# Shaping a minibinder against a Lactobacillales minor capsid protein

The binder covers a two-part surface on its target, a minor capsid protein from Lactobacillales. One part is an N-terminal stretch rich in methionine and proline. The other is a set of strands and an adjoining loop, where charged and hydrophobic side chains mix.

Target sequence: MRMPKPPIEMLNETVGYLEYIGEGDYNKREYGDEQTIHHVRIDRSSKYSWNGKSKEIQYKAAVLCYQGVTTPLPNFKEQSILRFDGVDHVIVNVIPNKEPFKDALYSVELEVL

The 87-residue binder meets this surface mainly through helices 1 and 4.

Starting binder: SLDDIALRYLQDLLAELEENGMGPEFQVVLRELIAAVKRGATAADYRRGVAKLKAIQTDSPNEQFIQKIFRPVTEWLAEEQAKLESQ

Predicted structure:
């Protein structure tokens, strides 16, 4: 079984991806060159949680990527930058989703701040 | 048109779920959505679809995976609802 993926017309957004490669001088984060990632969908619904008496943001958005549609599809790395809406967002979680009956990637969800 | 592309995608999802006997509650919502899109869906139709998809309980791994498949569908429906309400 292979579930249909969203048509390219529903994956109509583009993001920049700058991979975190380490810390340089003075603990400054360093990133690789920007890669343009095509055919994604950005879910701009922010998620929060309660931490006792205060509301704490978990992520501002999720970027939805689909194997065989999103191109390029690098091995996304936490702490990397996703650039969209004129803002640099930090990837806080990389969530791969596999087909239910195959060891095959279906999609990757990138939760960002 | 985007409506024709969306209709074809919803039909493909339904066909795959039916063929594999998966997601019976998702299938019900898909049939309602497909019918609504064919007759010219209203903002209320899209709003109802979003609410129904969000209300489906997903306790099994297969249902949880189907919920993930429907994430962009739910977002697209909300976008279409907002477009119609802005007219």
């Amino acid at each position: 079984m292979r579930m249909p993926k969203p048509p390219i017309e529903m994956l109509n957004e583009t993001v920049g991806y700058l991979e975190y490669i380490g810390e340089g001088d003075y603990n400054k984060r360093e990133y690789g060159d920007e890669q343009t990632i095509h055919h994604v969908r950005i879910d701009r619904s922010s998620k929060y949680s309660w931490n006792g008496k205060s509301k704490e943001i978990q992520y501002k958005a999720a970027v939805l990527c689909y194997q065989g549609v999103t191109t390029p599809l690098p091995n996304f790395k936490e702490q990397s930058i996703l650039r969209f809406d004129g803002v640099d967002h930090v990837i806080v979680n990389v969530i791969p989703n596999k087909e239910p009956f195959k060891d095959a990637l279906y999609s990757v969800e990138l939760e960002v701040l | 048109s985007l409506d024709d592309i969306a209709l074809r995608y919803l039909q493909d999802l339904l066909a795959e779920l039916e063929e594999n006997g998966m997601g019976p509650e998702f299938q019900v919502v898909l049939r309602e959505l497909i019918a609504a899109v064919k007759r010219g869906a209203t903002a209320a139709d899209y709003r109802r679809g979003v609410a129904k998809l969000k209300a489906i309980q997903t306790d099994s791994p297969n249902e949880q995976f189907i919920q993930k498949i429907f994430r962009p569908v739910t977002e697209w429906l909300a976008e279409e609802q907002a477009k119609l309400e802005s007219q």

All structures and binding changes here come from computer prediction, with nothing measured in the lab. Each mutant is made from, and compared with, the working design, meaning the best so far. Mutations are always in the binder.

## Around the rim of the interface

Q: Binder E79, on helix 4, forms a salt bridge with target R41. What does E79W do?

A: Computed binding goes down, so E79 stays. The tryptophan only grazes target R41, and probably offers too little to replace the charge pair.

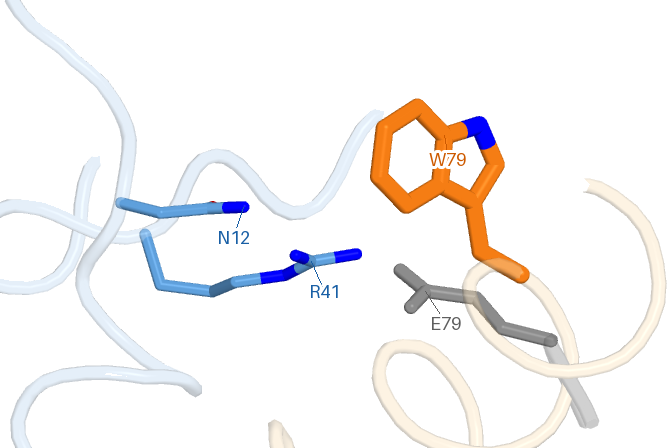
E79W beside target N12 and R41, with the old side chain gray, the new one orange and target residues blue. Only one of the repeated predictions is pictured each time, with dashes for its possible hydrogen bonds; only those that persist from model to model count as bonds in the text.

Q: Binder D12, on helix 1, rests against target P4, while I69, on helix 4, meets target M3 and Y106. How does D12M/I69W fare?

A: It is a far poorer predicted binder and is dropped. The binder sits differently, with M12 against target P6, M10, R41 and Y66, and W69 against target P7 and M10. The tryptophan may be too bulky for the original site, but this mutant cannot separate the two mutations.

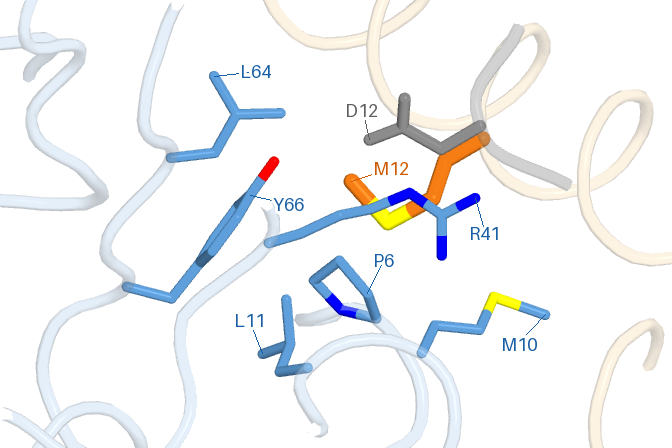
D12M, with the old binder laid onto the new pose, near target P6, M10, R41 and Y66.

Q: Binder E16, on helix 1, lies along target M1, M3 and P4. What follows from E16D?

A: The mutant is less likely to bind, by the model, and E16 remains. Aspartate touches only target P4, and binder L17 loses target M3. A side chain one carbon shorter seems to lack the reach for the methionines.

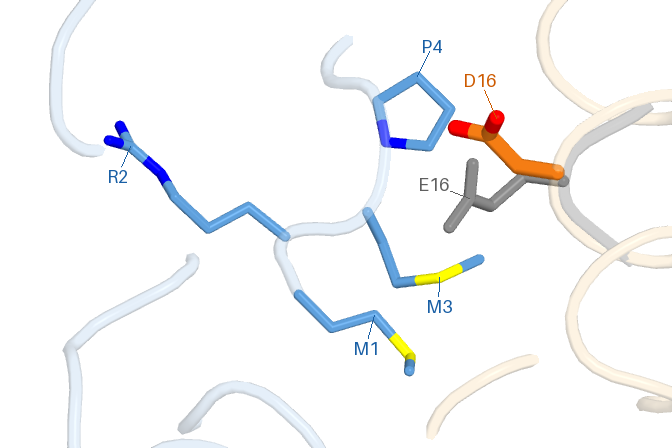
E16D beside target M1, R2, M3 and P4.

## Helix 4 and the target's strands

Q: Binder F65 nestles against target M3, P100 and Y106. What happens when F65Y adds a hydroxyl?

A: Predicted binding is about the same, and F65 stays. Tyrosine keeps target M3 and P100 but loses Y106, and its hydroxyl gains no evident partner.

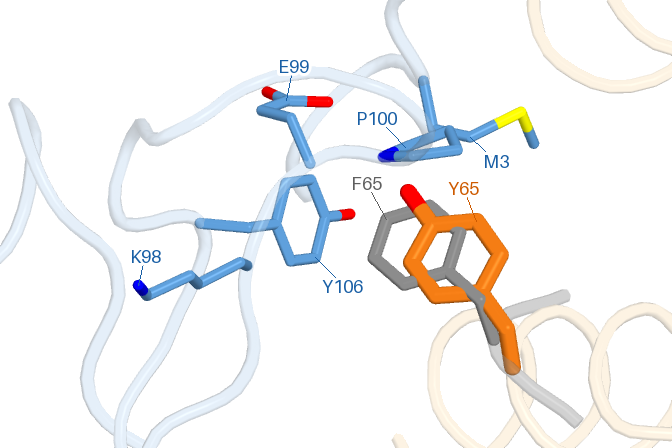
F65Y among target M3, P100 and Y106.

Q: Binder P72 sits within helix 4 and touches target P6. What is the effect of P72R?

A: Computed binding goes up, and this mutant becomes the working design. Arginine lies against target L64 and forms a salt bridge with target E109. Elsewhere, binder R8 pairs with target E9 and binder N62 meets target P100 and F101, though helix 1 gives up some contacts. The new charge pair is a likely contributor. Removing proline, which cannot donate a backbone hydrogen bond, may also steady the helix.

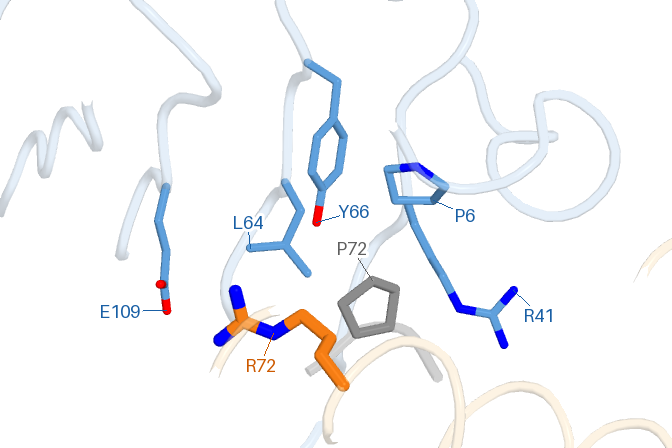
P72R with target P6, L64, Y66 and E109.

## Along the target's N-terminal stretch

Q: Binder E16 now touches target M1 and R2, hydrogen bonding to the latter's backbone, and binder E80 on helix 4 pairs with target R41. What comes of E16Q/E80K?

A: The prediction hardly moves, and neither mutation is kept. Glutamine preserves those contacts and adds target P4, while K80 has no lasting partner. Neither negative charge seems essential, although opposing effects could cancel.

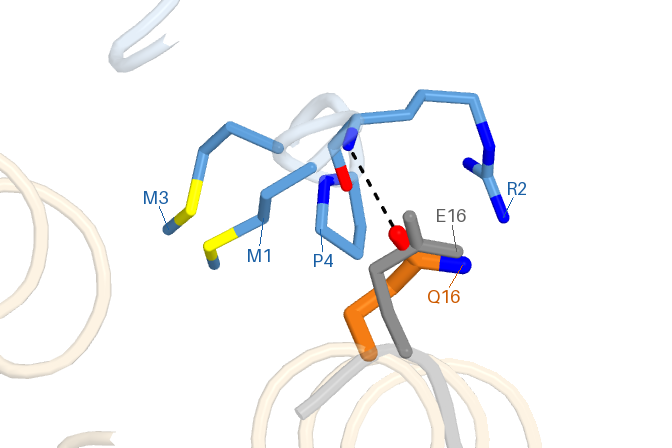
E16Q next to target M1, R2, M3 and P4.

Q: Binder L77, on helix 4, leans on target M10. Does L77I change anything?

A: Modelled binding holds level, so L77 stays. Isoleucine only brushes target M10, but binder E80 now touches that methionine, which may help compensate.

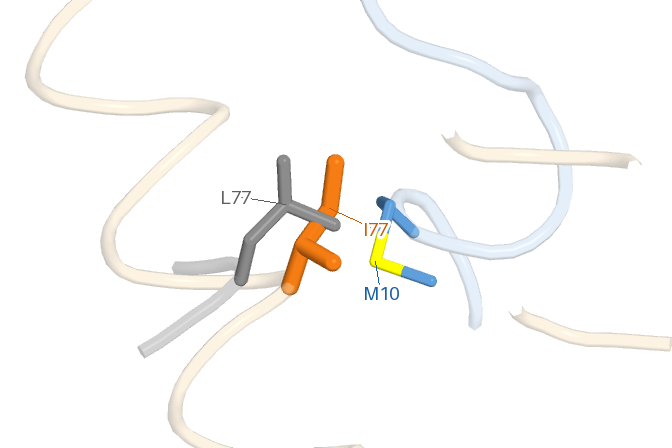
L77I beside target M10.

Q: Binder D12 lies against target P4. What if D12N removes its charge?

A: The mutant is about as likely to bind, by the model, and is not adopted. Asparagine scarcely reaches target P4, suggesting that neither this contact nor the charge matters much.

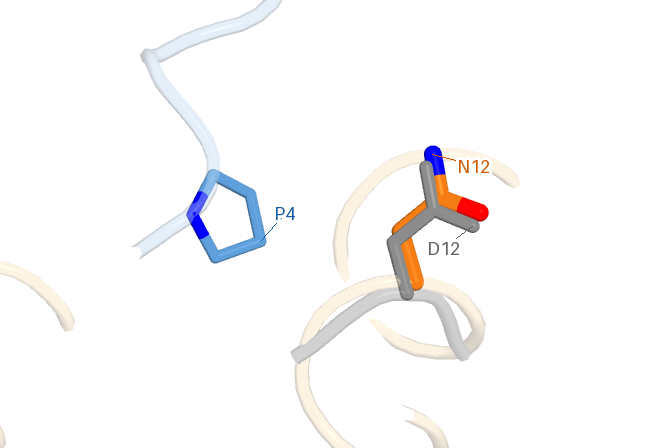
D12N beside target P4.

Q: Binder I69 contacts target M3 and Y106. How does I69L compare?

A: It is a comparable predicted binder, and I69 remains. Leucine keeps both partners and adds target P6, so the site appears to accept either branching pattern.

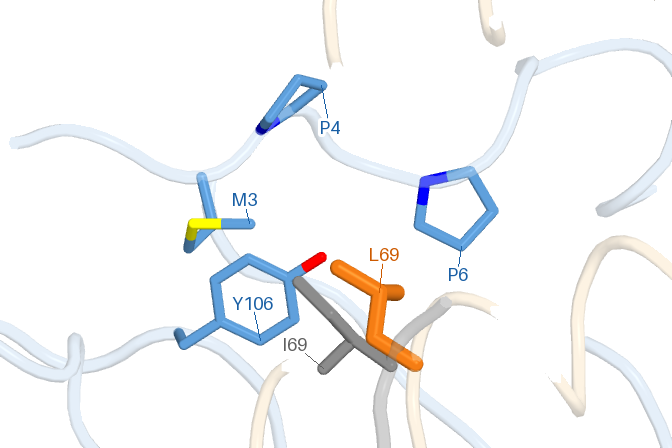
I69L among target M3, P4, P6 and Y106.

Q: And I69V, which shortens the same side chain facing target M3 and Y106?

A: Computed binding is again little changed, and the working design stands. Valine still reaches both residues, so a modest aliphatic group seems sufficient.

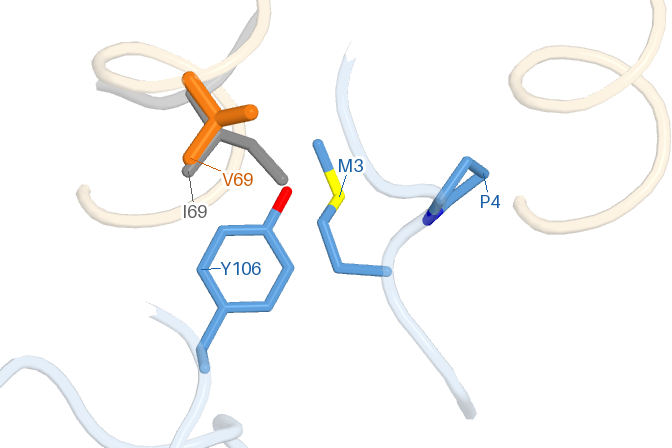
I69V near target M3, P4 and Y106.

Q: Binder Y9, on helix 1, spreads across target P4, P6 and P7. What does Y9L do?

A: Computed binding goes down sharply, and Y9 is retained. Of those prolines, leucine reaches only P7, and binder W76 also loses target L11. Aromatic faces stack well against proline rings, and a branched side chain probably cannot cover the same span.

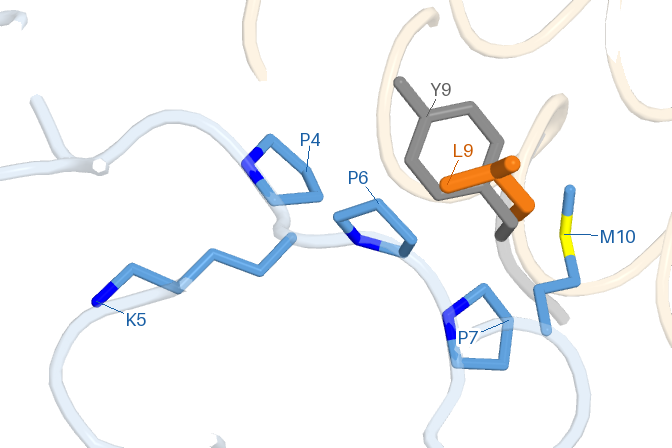
Y9L against target P4, K5, P6, P7 and M10.

Q: Binder D12 has target P4 as its only partner. How does D12M fare alone?

A: Predicted binding stays about where it was, and D12 is kept. Methionine also rests on target P4. This points to I69W as the likelier cause of the earlier double mutant's large drop, though the working design has since gained R72.

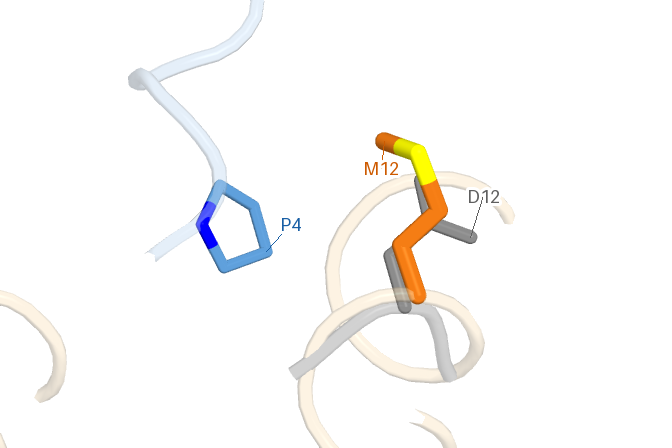
D12M beside target P4.

## Helix 3 and the flanks of the interface

Q: Binder G49, in helix 3, makes no sustained contact with the target. What about G49A?

A: The model sees no real difference, so G49 stays. Alanine does not engage the target either. It generally suits helices better than glycine, but no benefit shows in the predicted binding.

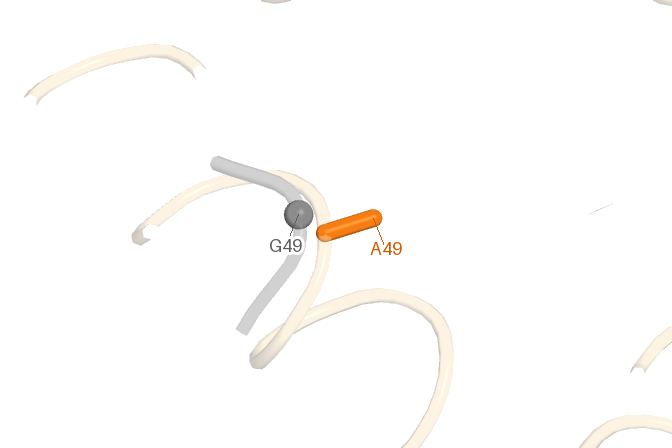
G49A, with no target residue close enough to draw.

Q: On helix 4, binder K68 hydrogen bonds to target N97, and binder E80 forms a salt bridge with target R41. What does K68Y/E80Q bring?

A: The result is a poorer predicted binder, which is set aside. Y68 hydrogen bonds to target E109 instead, Q80 has no steady partner, and binder W76 loses target P6 and L11. Removing charges that complement the strands may be costly, but neither mutation can be blamed alone.

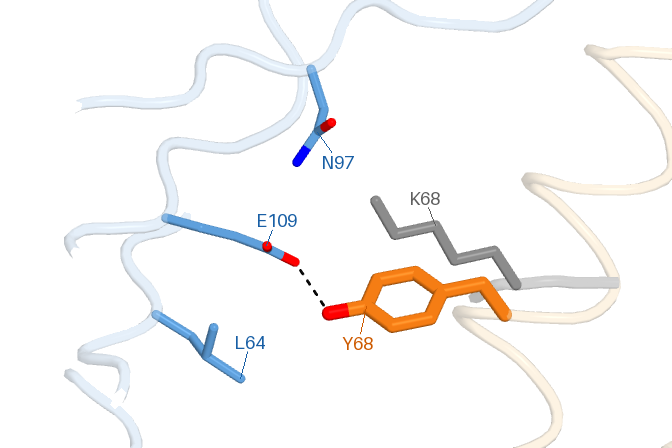
K68Y near target L64, N97 and E109.

Q: Binder I5, early in helix 1, touches target P7 and E9. How does I5V perform?

A: Computed binding is essentially unchanged, and I5 remains. Valine keeps both contacts, so the extra carbon appears dispensable.

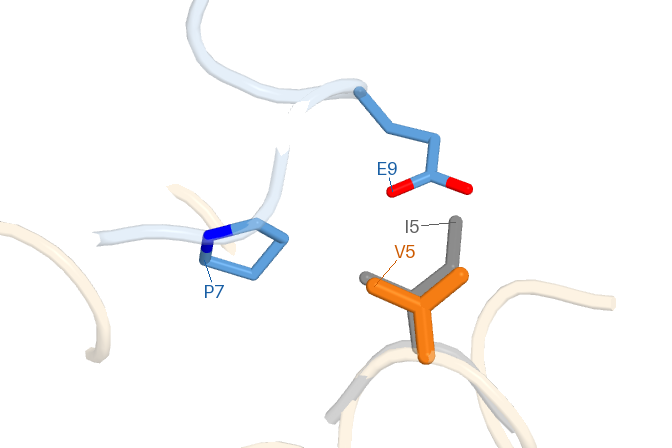
I5V beside target P7 and E9.

## Helix 1 and the neighboring target surface

Q: Binder E16 meets target M1 and R2, with a hydrogen bond to the backbone of R2. Binder M22, in a loop, touches target M1 and F101. What happens with E16F/M22A?

A: This is a better predicted binder, and it becomes the working design. F16 gives up the hydrogen bond but spans target M1, R2, M3, P4, P100 and F101. Binder A22 keeps target F101, and binder N62 gains a hydrogen bond to the backbone of target P100. The ring plausibly joins the target's N-terminus and loop in one hydrophobic cluster, with alanine making room, though neither mutation is tested alone.

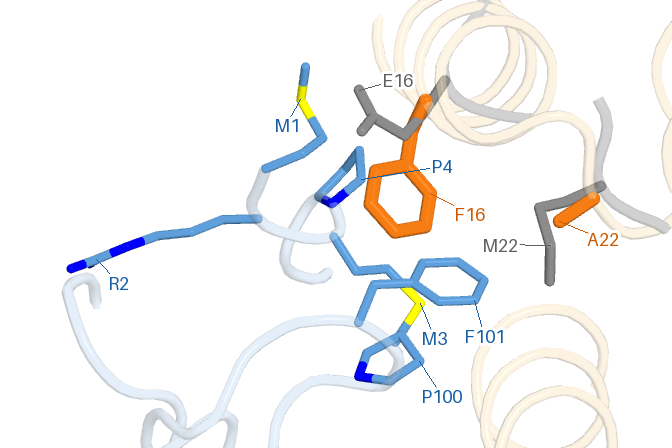
E16F/M22A with target M1, R2, M3, P4, P100 and F101.

Q: Binder Y9 now lies along target P4, K5, P6 and P7. What if Y9F removes its hydroxyl?

A: Modelled binding is much the same, and Y9 stays. Phenylalanine preserves all those contacts. Taken with Y9L, this suggests that the ring is what matters.

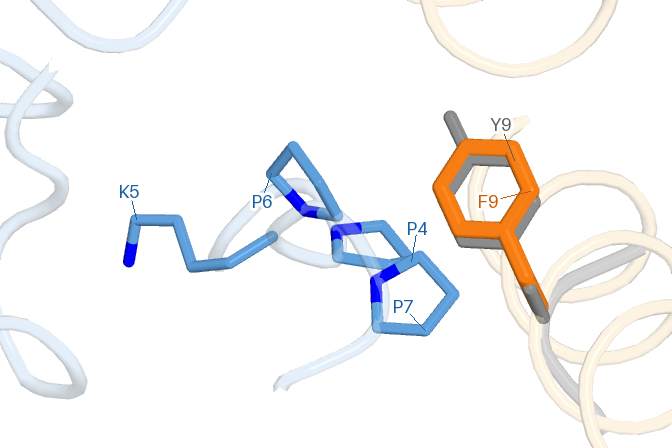
Y9F along target P4, K5, P6 and P7.

Q: Binder F16 links target M1 through P4 with target P100 and F101. How does F16L compare?

A: By the model, it is about equally likely to bind, so F16 is retained. Leucine keeps target M1, R2, M3 and F101, and binder L17 also reaches that phenylalanine. Hydrophobic bulk seems to serve here even without a ring.

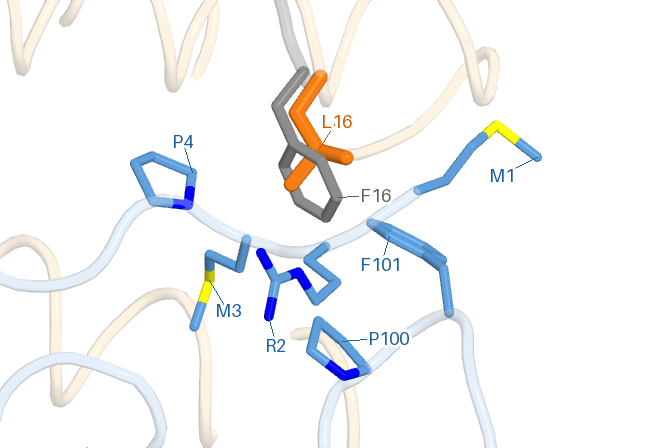
F16L among target M1, R2, M3, P4, P100 and F101.

Q: Binder E19, on helix 1, touches target M1, and binder K68 now pairs with target E109. What is the effect of E19R/K68R?

A: Computed binding holds steady, and neither mutation is carried forward. R19 still touches target M1, while R68 keeps the salt bridge and adds a hydrogen bond to target N97. The contacts do not explain why that extra bond brings no gain.

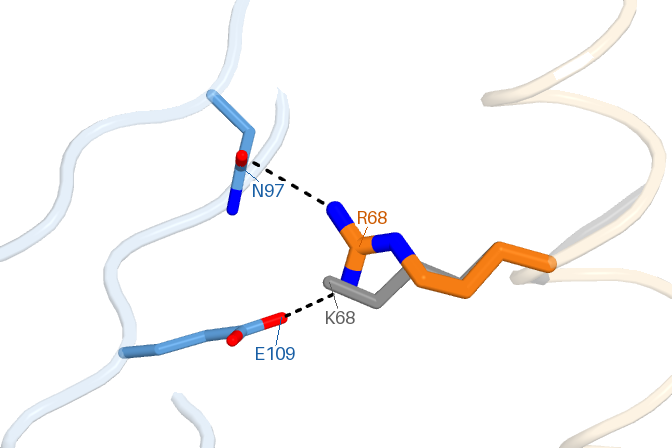
K68R beside target N97 and E109.

## The whole interface

The best design carries E16F/M22A/P72R and is a far better predicted binder than the start, with an interface that is modelled confidently.

Final binder: SLDDIALRYLQDLLAFLEENGAGPEFQVVLRELIAAVKRGATAADYRRGVAKLKAIQTDSPNEQFIQKIFRRVTEWLAEEQAKLESQ

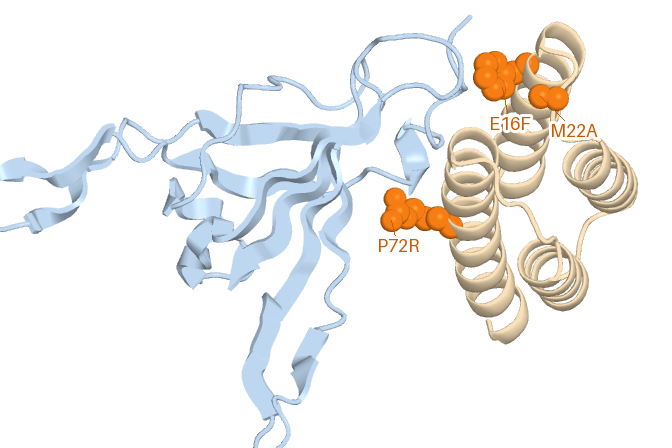
The final complex, with the target pale blue, the binder pale orange and the side chains changed by E16F/M22A/P72R as orange spheres.

On helix 1, the predictions favor an aromatic ring at binder position 9, tyrosine or phenylalanine, over the target's prolines. At position 16 they favor phenylalanine or leucine, together with alanine at 22, where the target's N-terminus meets its F101.

On helix 4, they favor arginine at 72, reaching target L64 and E109, with lysine or arginine at 68 facing the same glutamate. An aromatic residue at 65 and isoleucine, leucine or valine at 69 cover target M3, and glutamate at 79 pairs with target R41. Binder W76 makes broad contact around target M10, but its importance is untested. Binder positions 5, 12, 49 and 77 tolerate the single mutations tried, without predicted gain.

The predictions argue against trading the ring at binder position 9 for leucine, shortening 16 to aspartate, or replacing the acid at 79 with tryptophan. Tryptophan at 69 and the K68Y/E80Q pair also look best avoided, though that evidence comes only from double mutants.